# Side-chain replacements in a minibinder against a uracil-DNA glycosylase

The target was uracil-DNA glycosylase from Brevibacillus.

Target sequence: MADTNRFHCCATCQHFCVNKGGKGVKTTYSCGRLGYETKPSYRFDCWQPTERVCKLVEKENLSL

Starting minibinder sequence: SAAAQMANTLSVLVEIMEEEDSGDAVDDYADQFIDVLPELRHEMRGARRAFRRIARRFLRLVQRLRRKHPRAHRRLVRAIRRLINS

This is the structural model for those sequences.
Amino acid sequence: MADTNRFHCCATCQHFCVNKGGKGVKTTYSCGRLGYETKPSYRFDCWQPTERVCKLVEKENLSL
Amino acid sequence: SAAAQMANTLSVLVEIMEEEDSGDAVDDYADQFIDVLPELRHEMRGARRAFRRIARRFLRLVQRLRRKHPRAHRRLVRAIRRLINS
Repeated sequence: MADTNRFHCCATCQHFCVNKGGKGVKTTYSCGRLGYETKPSYRFDCWQPTERVCKLVEKENLSL
Repeated sequence: SAAAQMANTLSVLVEIMEEEDSGDAVDDYADQFIDVLPELRHEMRGARRAFRRIARRFLRLVQRLRRKHPRAHRRLVRAIRRLINS
């Protein structure tokens, strides 16, 4: 809650992992650093944005 | 709110796809968009008019992908329209 950054979600985290199964298997998502299953829209304080996302954050909002 | 968080994530995924050059990575982002979208629809089940307004905004947003990522664009448009019409 301390971060109002709209880019703050697991999908933009450098540790976000997409685990694709075979045909007919549901895709799952996990944190590669902490090992927890997650979803793209979840938010956690451990968030570490990718370099690309950092640039988008700066482009839209210069205060961090 | 949960709905606002999901809507923000959907918008962010499109913005990331716009800058992405890898077709496989774009497909992964599109899959994530398609996974989140029905959850947003469910979260907004009591506010259909508001959902349609947001979904039409996403239709405009995904147009940015049309030239660079036409397959992902088609996938996202189909998914969005399916939920608007449901």

All structures and changes in binding described here were predicted, with nothing measured in the lab.

1. The T9Q variant of the binder was predicted to lose a great deal of affinity. In the parent sequence, T9 sat on helix 1 and rested against the target's loop residues C9, P40 and S41. With glutamine there, the binder could not be placed reliably, so its new contacts were unknown. A longer side chain may not have fitted the space that threonine occupied, and T9 stayed.

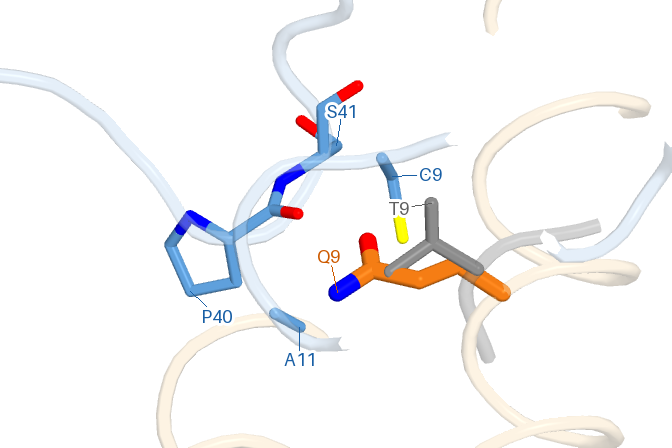
T9Q, with the old side chain in gray, the new one in orange, and target residues C9, A11, P40 and S41 in blue. Here and below, any dashes link polar atoms that lie close in one sampled model; the text counts only contacts that most of the models share.

2. Q32W against the parent sequence gave the parent the advantage in predicted binding. Q32, on helix 2, had lain against the target's Y29 and P40. The tryptophan variant yielded no trustworthy model of the complex, so crowding by its large double ring was only a plausible explanation. The replacement was dropped.

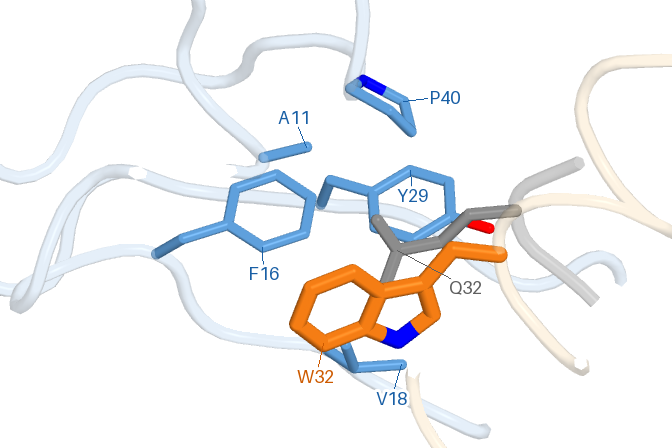
Q32W beside target residues F16, V18, Y29 and P40.

3. Following E15D, the complex showed improved binding in the prediction. Both acids at this helix 1 position formed a salt bridge with the target's R6, and both sat near the like charge of its E60. The shorter aspartate may have held that bridge with less flexibility, although the contacts did not establish a cause. Elsewhere, binder Q5 lost contact with target R43, and binder T9 with target C9. This variant became the parent sequence.

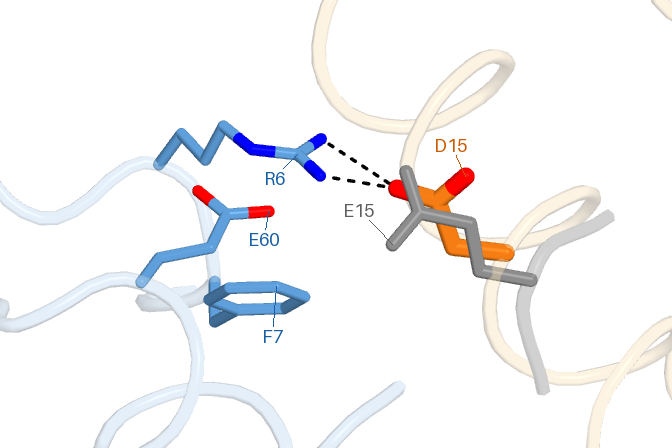
E15D with target residues R6, F7 and E60.

4. The V12I variant suffered a large loss of computed affinity. Valine on helix 1 had nestled against both R6 and F7 of the target, whereas isoleucine kept only F7. The two side chains are both branched and hydrophobic and differ by a single carbon, which suggested a closely fitted site with little room to spare. V12 was retained.

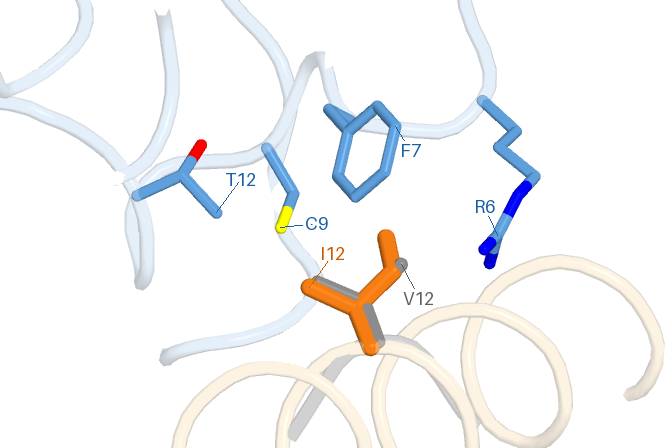
V12I among target residues R6, F7, C9 and T12.

5. Between V14I and the parent sequence, modelled binding favored the parent. Neither side chain at this helix 1 position made a lasting contact with the target. In the variant, however, binder R57 came close to target R6. Repulsion between these positive charges could have contributed, making the effect an indirect one. The replacement was set aside.

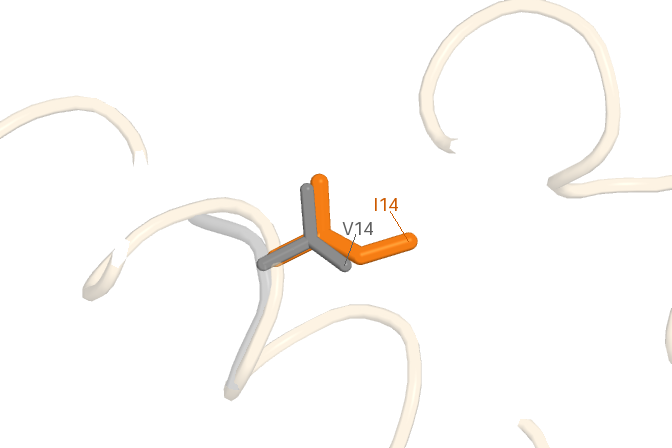
V14I, with no target residue near enough to be drawn.

6. After E20W, predicted binding was essentially unchanged. E20, in a binder loop, had formed a salt bridge with the target's R52. Tryptophan lay against the same arginine instead, as aromatic rings often do, and binder E39 gained packing against target K39. The new contacts may have roughly offset the lost charge pair, and the parent sequence kept E20.

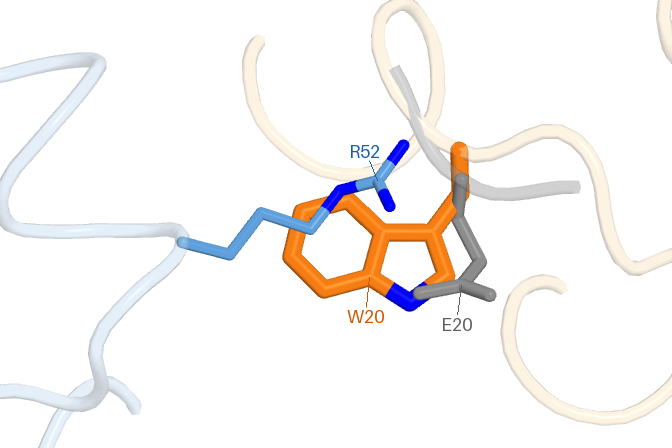
E20W next to target residue R52.

7. The D15M variant was predicted to bind far more weakly. Methionine gave up the salt bridge to target R6 and instead leaned on R6 and F7. It also removed the like charge near target E60, while binder T9 and E39 gained packing against target C9 and K39, respectively. Those apparent benefits seemed unable to make up for losing a short polar partner for the arginine, and D15 stayed.

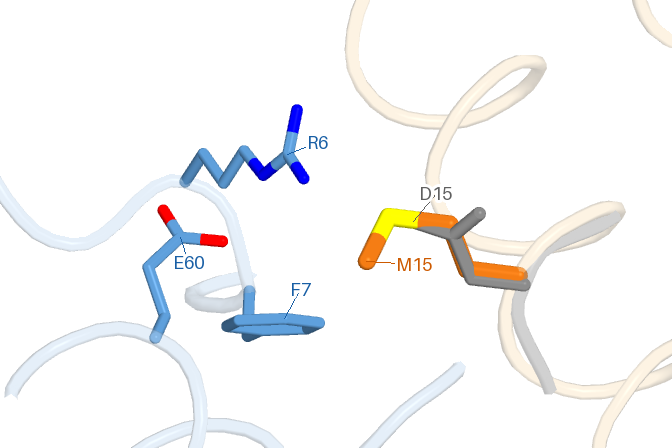
D15M alongside target residues R6, F7 and E60.

8. D15W against the parent sequence left the parent far ahead in computed binding. Like methionine, tryptophan touched the target's R6 and F7 without a salt bridge, and binder T9 regained target C9. A flexible chain and a rigid ring had now fared alike, suggesting that hydrophobic bulk was a poor substitute for a polar interaction with R6. This replacement was also discarded.

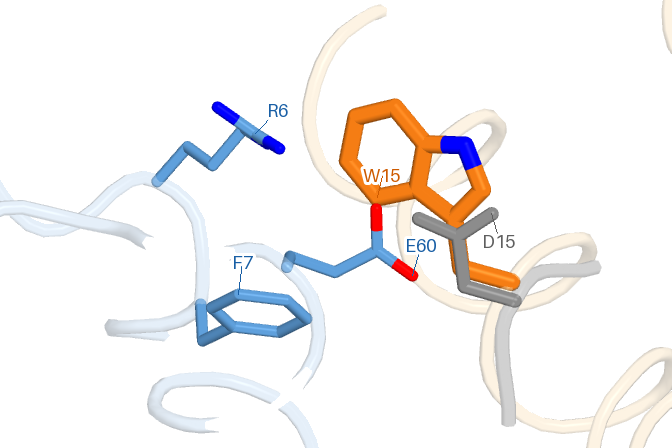
D15W near target residues R6, F7 and E60.

9. Following Q32L, the complex was predicted to bind more tightly. In the current parent, Q32 touched the target's F16, Y29 and P40. Leucine kept only the two aromatic strand residues, F16 and Y29, and binder D28 lost its salt bridge to target K20. A moderately sized hydrocarbon probably suited those rings better than a polar amide did, enough to outweigh the lost contacts. Q32L was carried forward with D15.

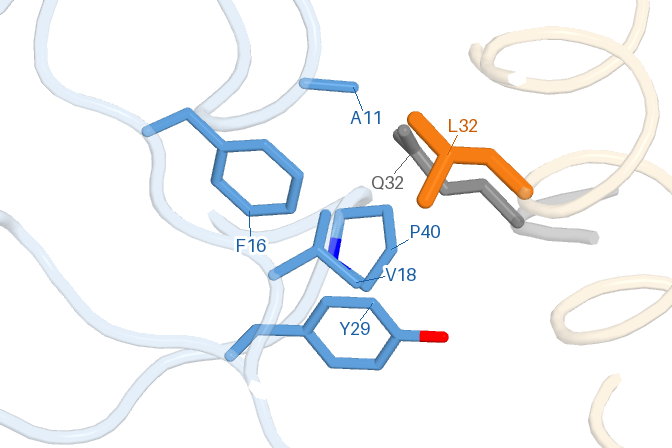
Q32L facing target residues F16, V18, Y29 and P40.

10. The E20W variant, now made on the parent containing L32, lost predicted affinity. Once again, a salt bridge with target R52 gave way to packing against it. This time binder E39 gained no packing on target K39, which might have accounted for the difference from variant 6. A replacement that was neutral in one background had become costly in another, and E20 remained.

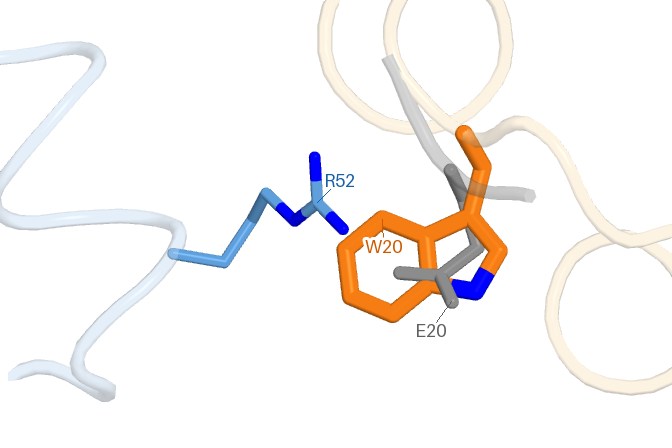
E20W and target residue R52.

11. I16L and the parent sequence were about tied in modelled binding. Isoleucine on helix 1 had rested on the target's V53, while leucine only grazed the target's helical residues T12, V53 and L56. Binder D35 also gained packing against target Y29. Either that compensated for the looser fit or the V53 contact had contributed little. The parent kept I16.

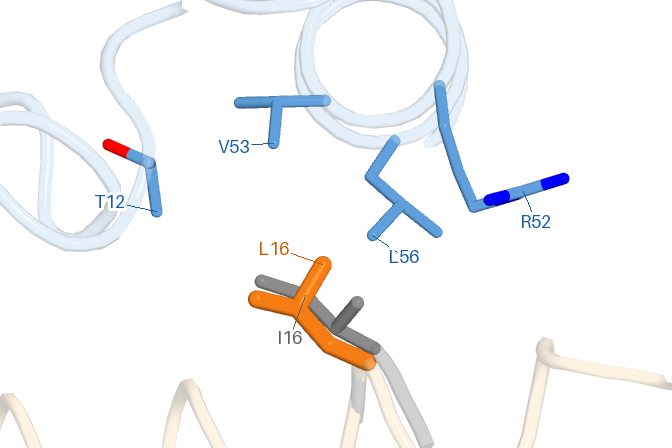
I16L with target residues T12, R52, V53 and L56.

12. With D15T, the complex showed stronger predicted binding. Threonine exchanged the salt bridge to target R6 for a hydrogen bond, packed against target F7, and placed no negative charge near target E60. Binder S11 gained its own hydrogen bond to R6 as well. Threonine's hydroxyl and methyl groups probably let one small residue serve both the arginine and the aromatic ring. This variant became the parent sequence.

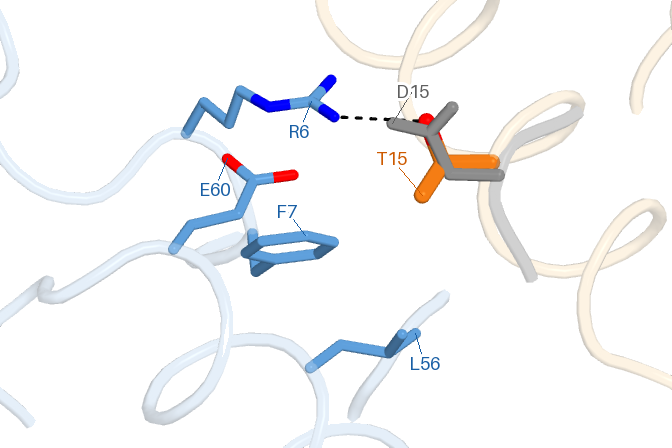
D15T among target residues R6, F7, L56 and E60.

13. The T15L variant was computed to lose affinity. Leucine preserved the contact with target F7, but the hydrogen bonds to target R6 from binder positions 15 and 11 both disappeared. Binder T9 regained target C9, apparently without making up the difference. Together with the methionine and tryptophan variants, this pointed to a need for a polar group at position 15, and T15 stayed.

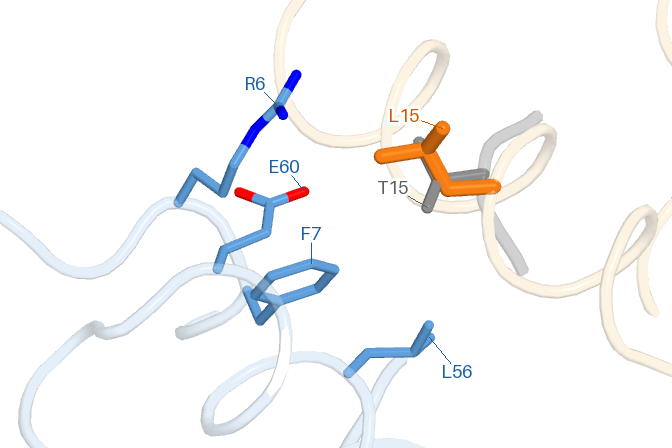
T15L beside target residues R6, F7, L56 and E60.

14. E39D against the parent sequence came out roughly even in predicted binding. Glutamate on helix 2 had reached the target's K39 to form a salt bridge, whereas the shorter aspartate hardly met it. The bridge therefore seemed to add little, as is common for charge pairs that compete with water. The replacement was not carried forward.

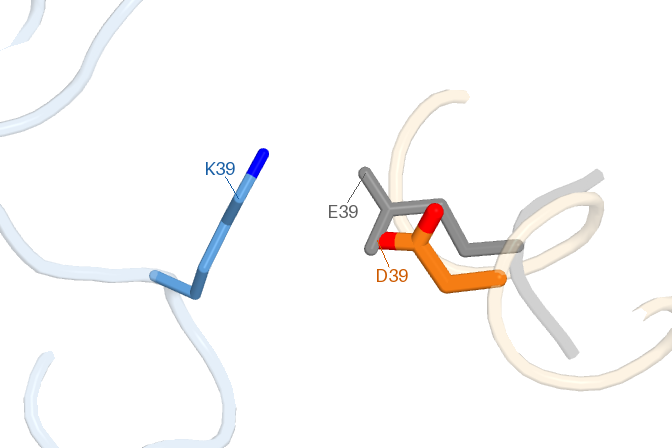
E39D next to target residue K39.

15. Following I16A, computed binding stayed about the same. In this parent, I16 made only glancing contact with the target's T12, V53 and L56, and alanine just brushed L56. Binder D21 picked up a salt bridge with target R52, which may have offered some compensation. Tolerance of both leucine and alanine suggested that position 16 carried little of the interface. The parent sequence was left as it was.

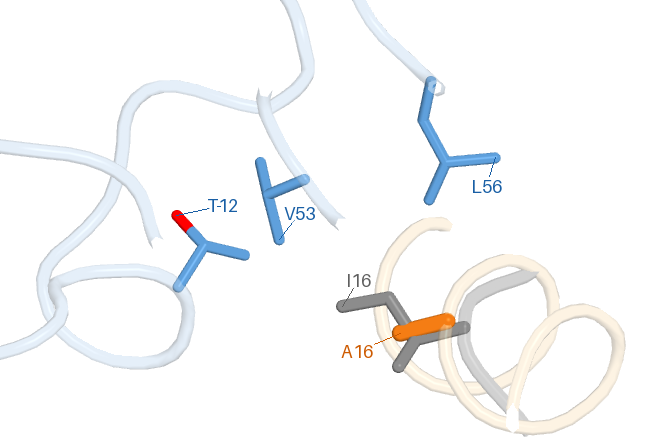
I16A near target residues T12, V53 and L56.

16. The H42R variant kept roughly the same predicted affinity. Neither histidine nor arginine at this helix 2 position engaged the target consistently, so the added length and positive charge presumably had no partner to act on. H42 was retained.

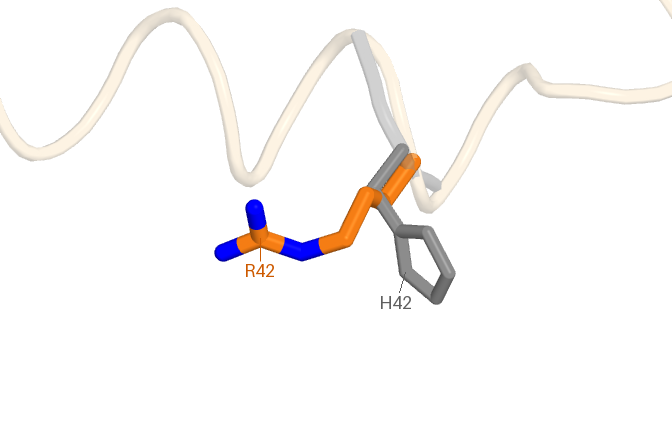
H42R, with no target residue close enough to appear.

17. Between T9E and the parent sequence, predicted binding strongly favored the parent. T9 had been tucked against the target's P40 and S41, and with glutamate no dependable binding arrangement emerged. Glutamine, similar in size but neutral, had behaved the same way. Extra length or the loss of threonine's branched shape was thus a likelier cause than charge alone, and T9 stayed.

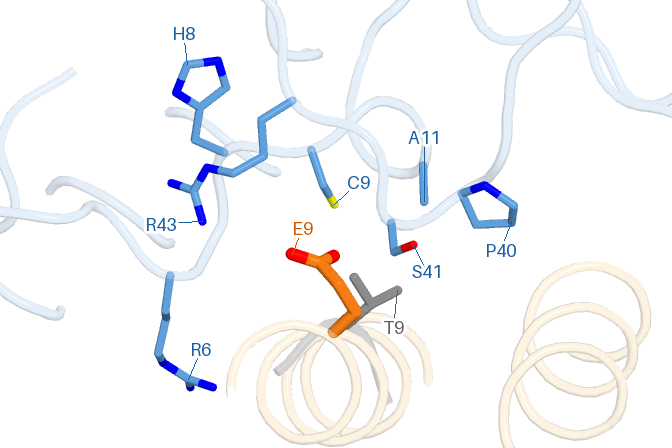
T9E surrounded by target residues including R6, C9, P40, S41 and R43.

18. After V12Q, the complex showed impaired binding in the model. Glutamine still touched the target's R6 and F7, and binder T9 and I16 gained contact with target C9 and V53, respectively. However, binder S11 and T15 both lost their hydrogen bonds to R6. As with isoleucine, a larger residue at position 12 seemed to disturb how the arginine lay against helix 1. The parent kept V12.

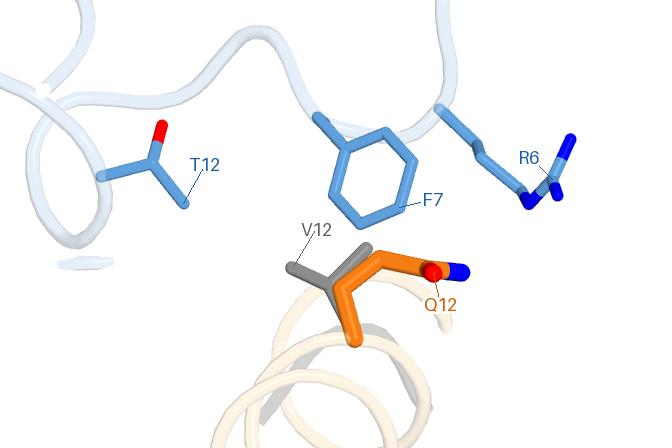
V12Q with target residues R6, F7 and T12.

19. The L32F variant was predicted to lose affinity. Phenylalanine kept leucine's contacts with target F16 and Y29 and extended to V18 and P40, while binder E39 gained packing against target K39. These added contacts did not explain the loss. Given the earlier tryptophan result, a large rigid ring may have fitted this patch less comfortably than leucine, which was retained.

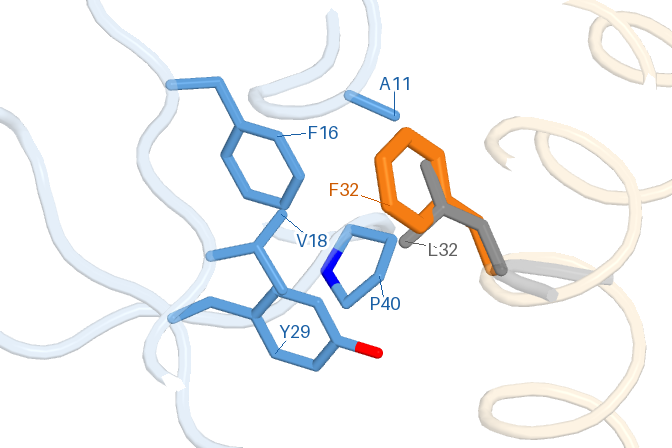
L32F facing target residues F16, V18, Y29 and P40.

The best design overall was variant 12. It differed from the starting binder by E15T, reached by way of aspartate, and Q32L. Its predicted binding was far better than that of the start, and its interface was modelled with confidence.

Final sequence: SAAAQMANTLSVLVTIMEEEDSGDAVDDYADLFIDVLPELRHEMRGARRAFRRIARRFLRLVQRLRRKHPRAHRRLVRAIRRLINS

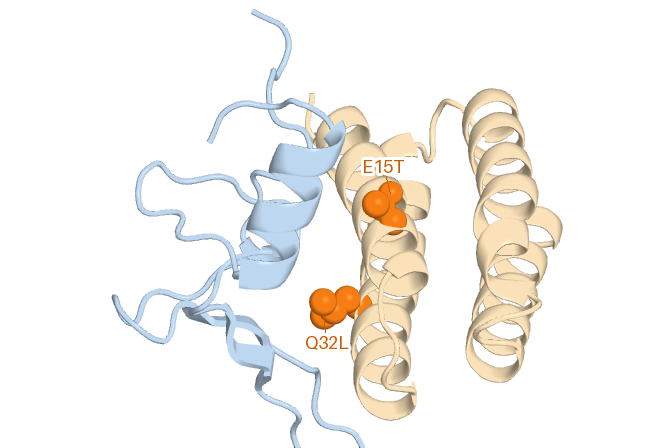
The whole final complex, with the target in pale blue, the binder in pale orange, and the changed side chains T15 and L32 as orange spheres.

The predictions favored a binder that met the target's R6 and F7 with compact side chains on helix 1. Binder N8 hydrogen-bonded to the backbone of R6, S11 and T15 also hydrogen-bonded to that residue, and V12 fitted against both R6 and F7. Position 15 did best with a small polar residue, threonine ahead of aspartate and aspartate ahead of glutamate. Nearby, binder T9 suited the target's P40 and S41 better than either longer alternative.

On helix 2, the predictions preferred a medium-sized aliphatic residue, leucine, at position 32 against the target's F16 and Y29. Binder D35 hydrogen-bonded to target Y29 and binder V36 rested on target P40, though neither was varied. The binder's acidic E19, E20, D31 and E39 paired with the target's K59, R52, K20 and K39, respectively. Of the two acids tested, E20 appeared worth keeping, while position 39, like 16 and 42, tolerated what was tried.

The changes to avoid, by these predictions, were larger side chains at binder positions 9 and 12, isoleucine at 14, bulky hydrophobic residues at 15 and aromatic rings at 32. Additional contacts often came with weaker predicted binding, and the target seemed to favor closely fitted side chains that kept polar partners around its R6.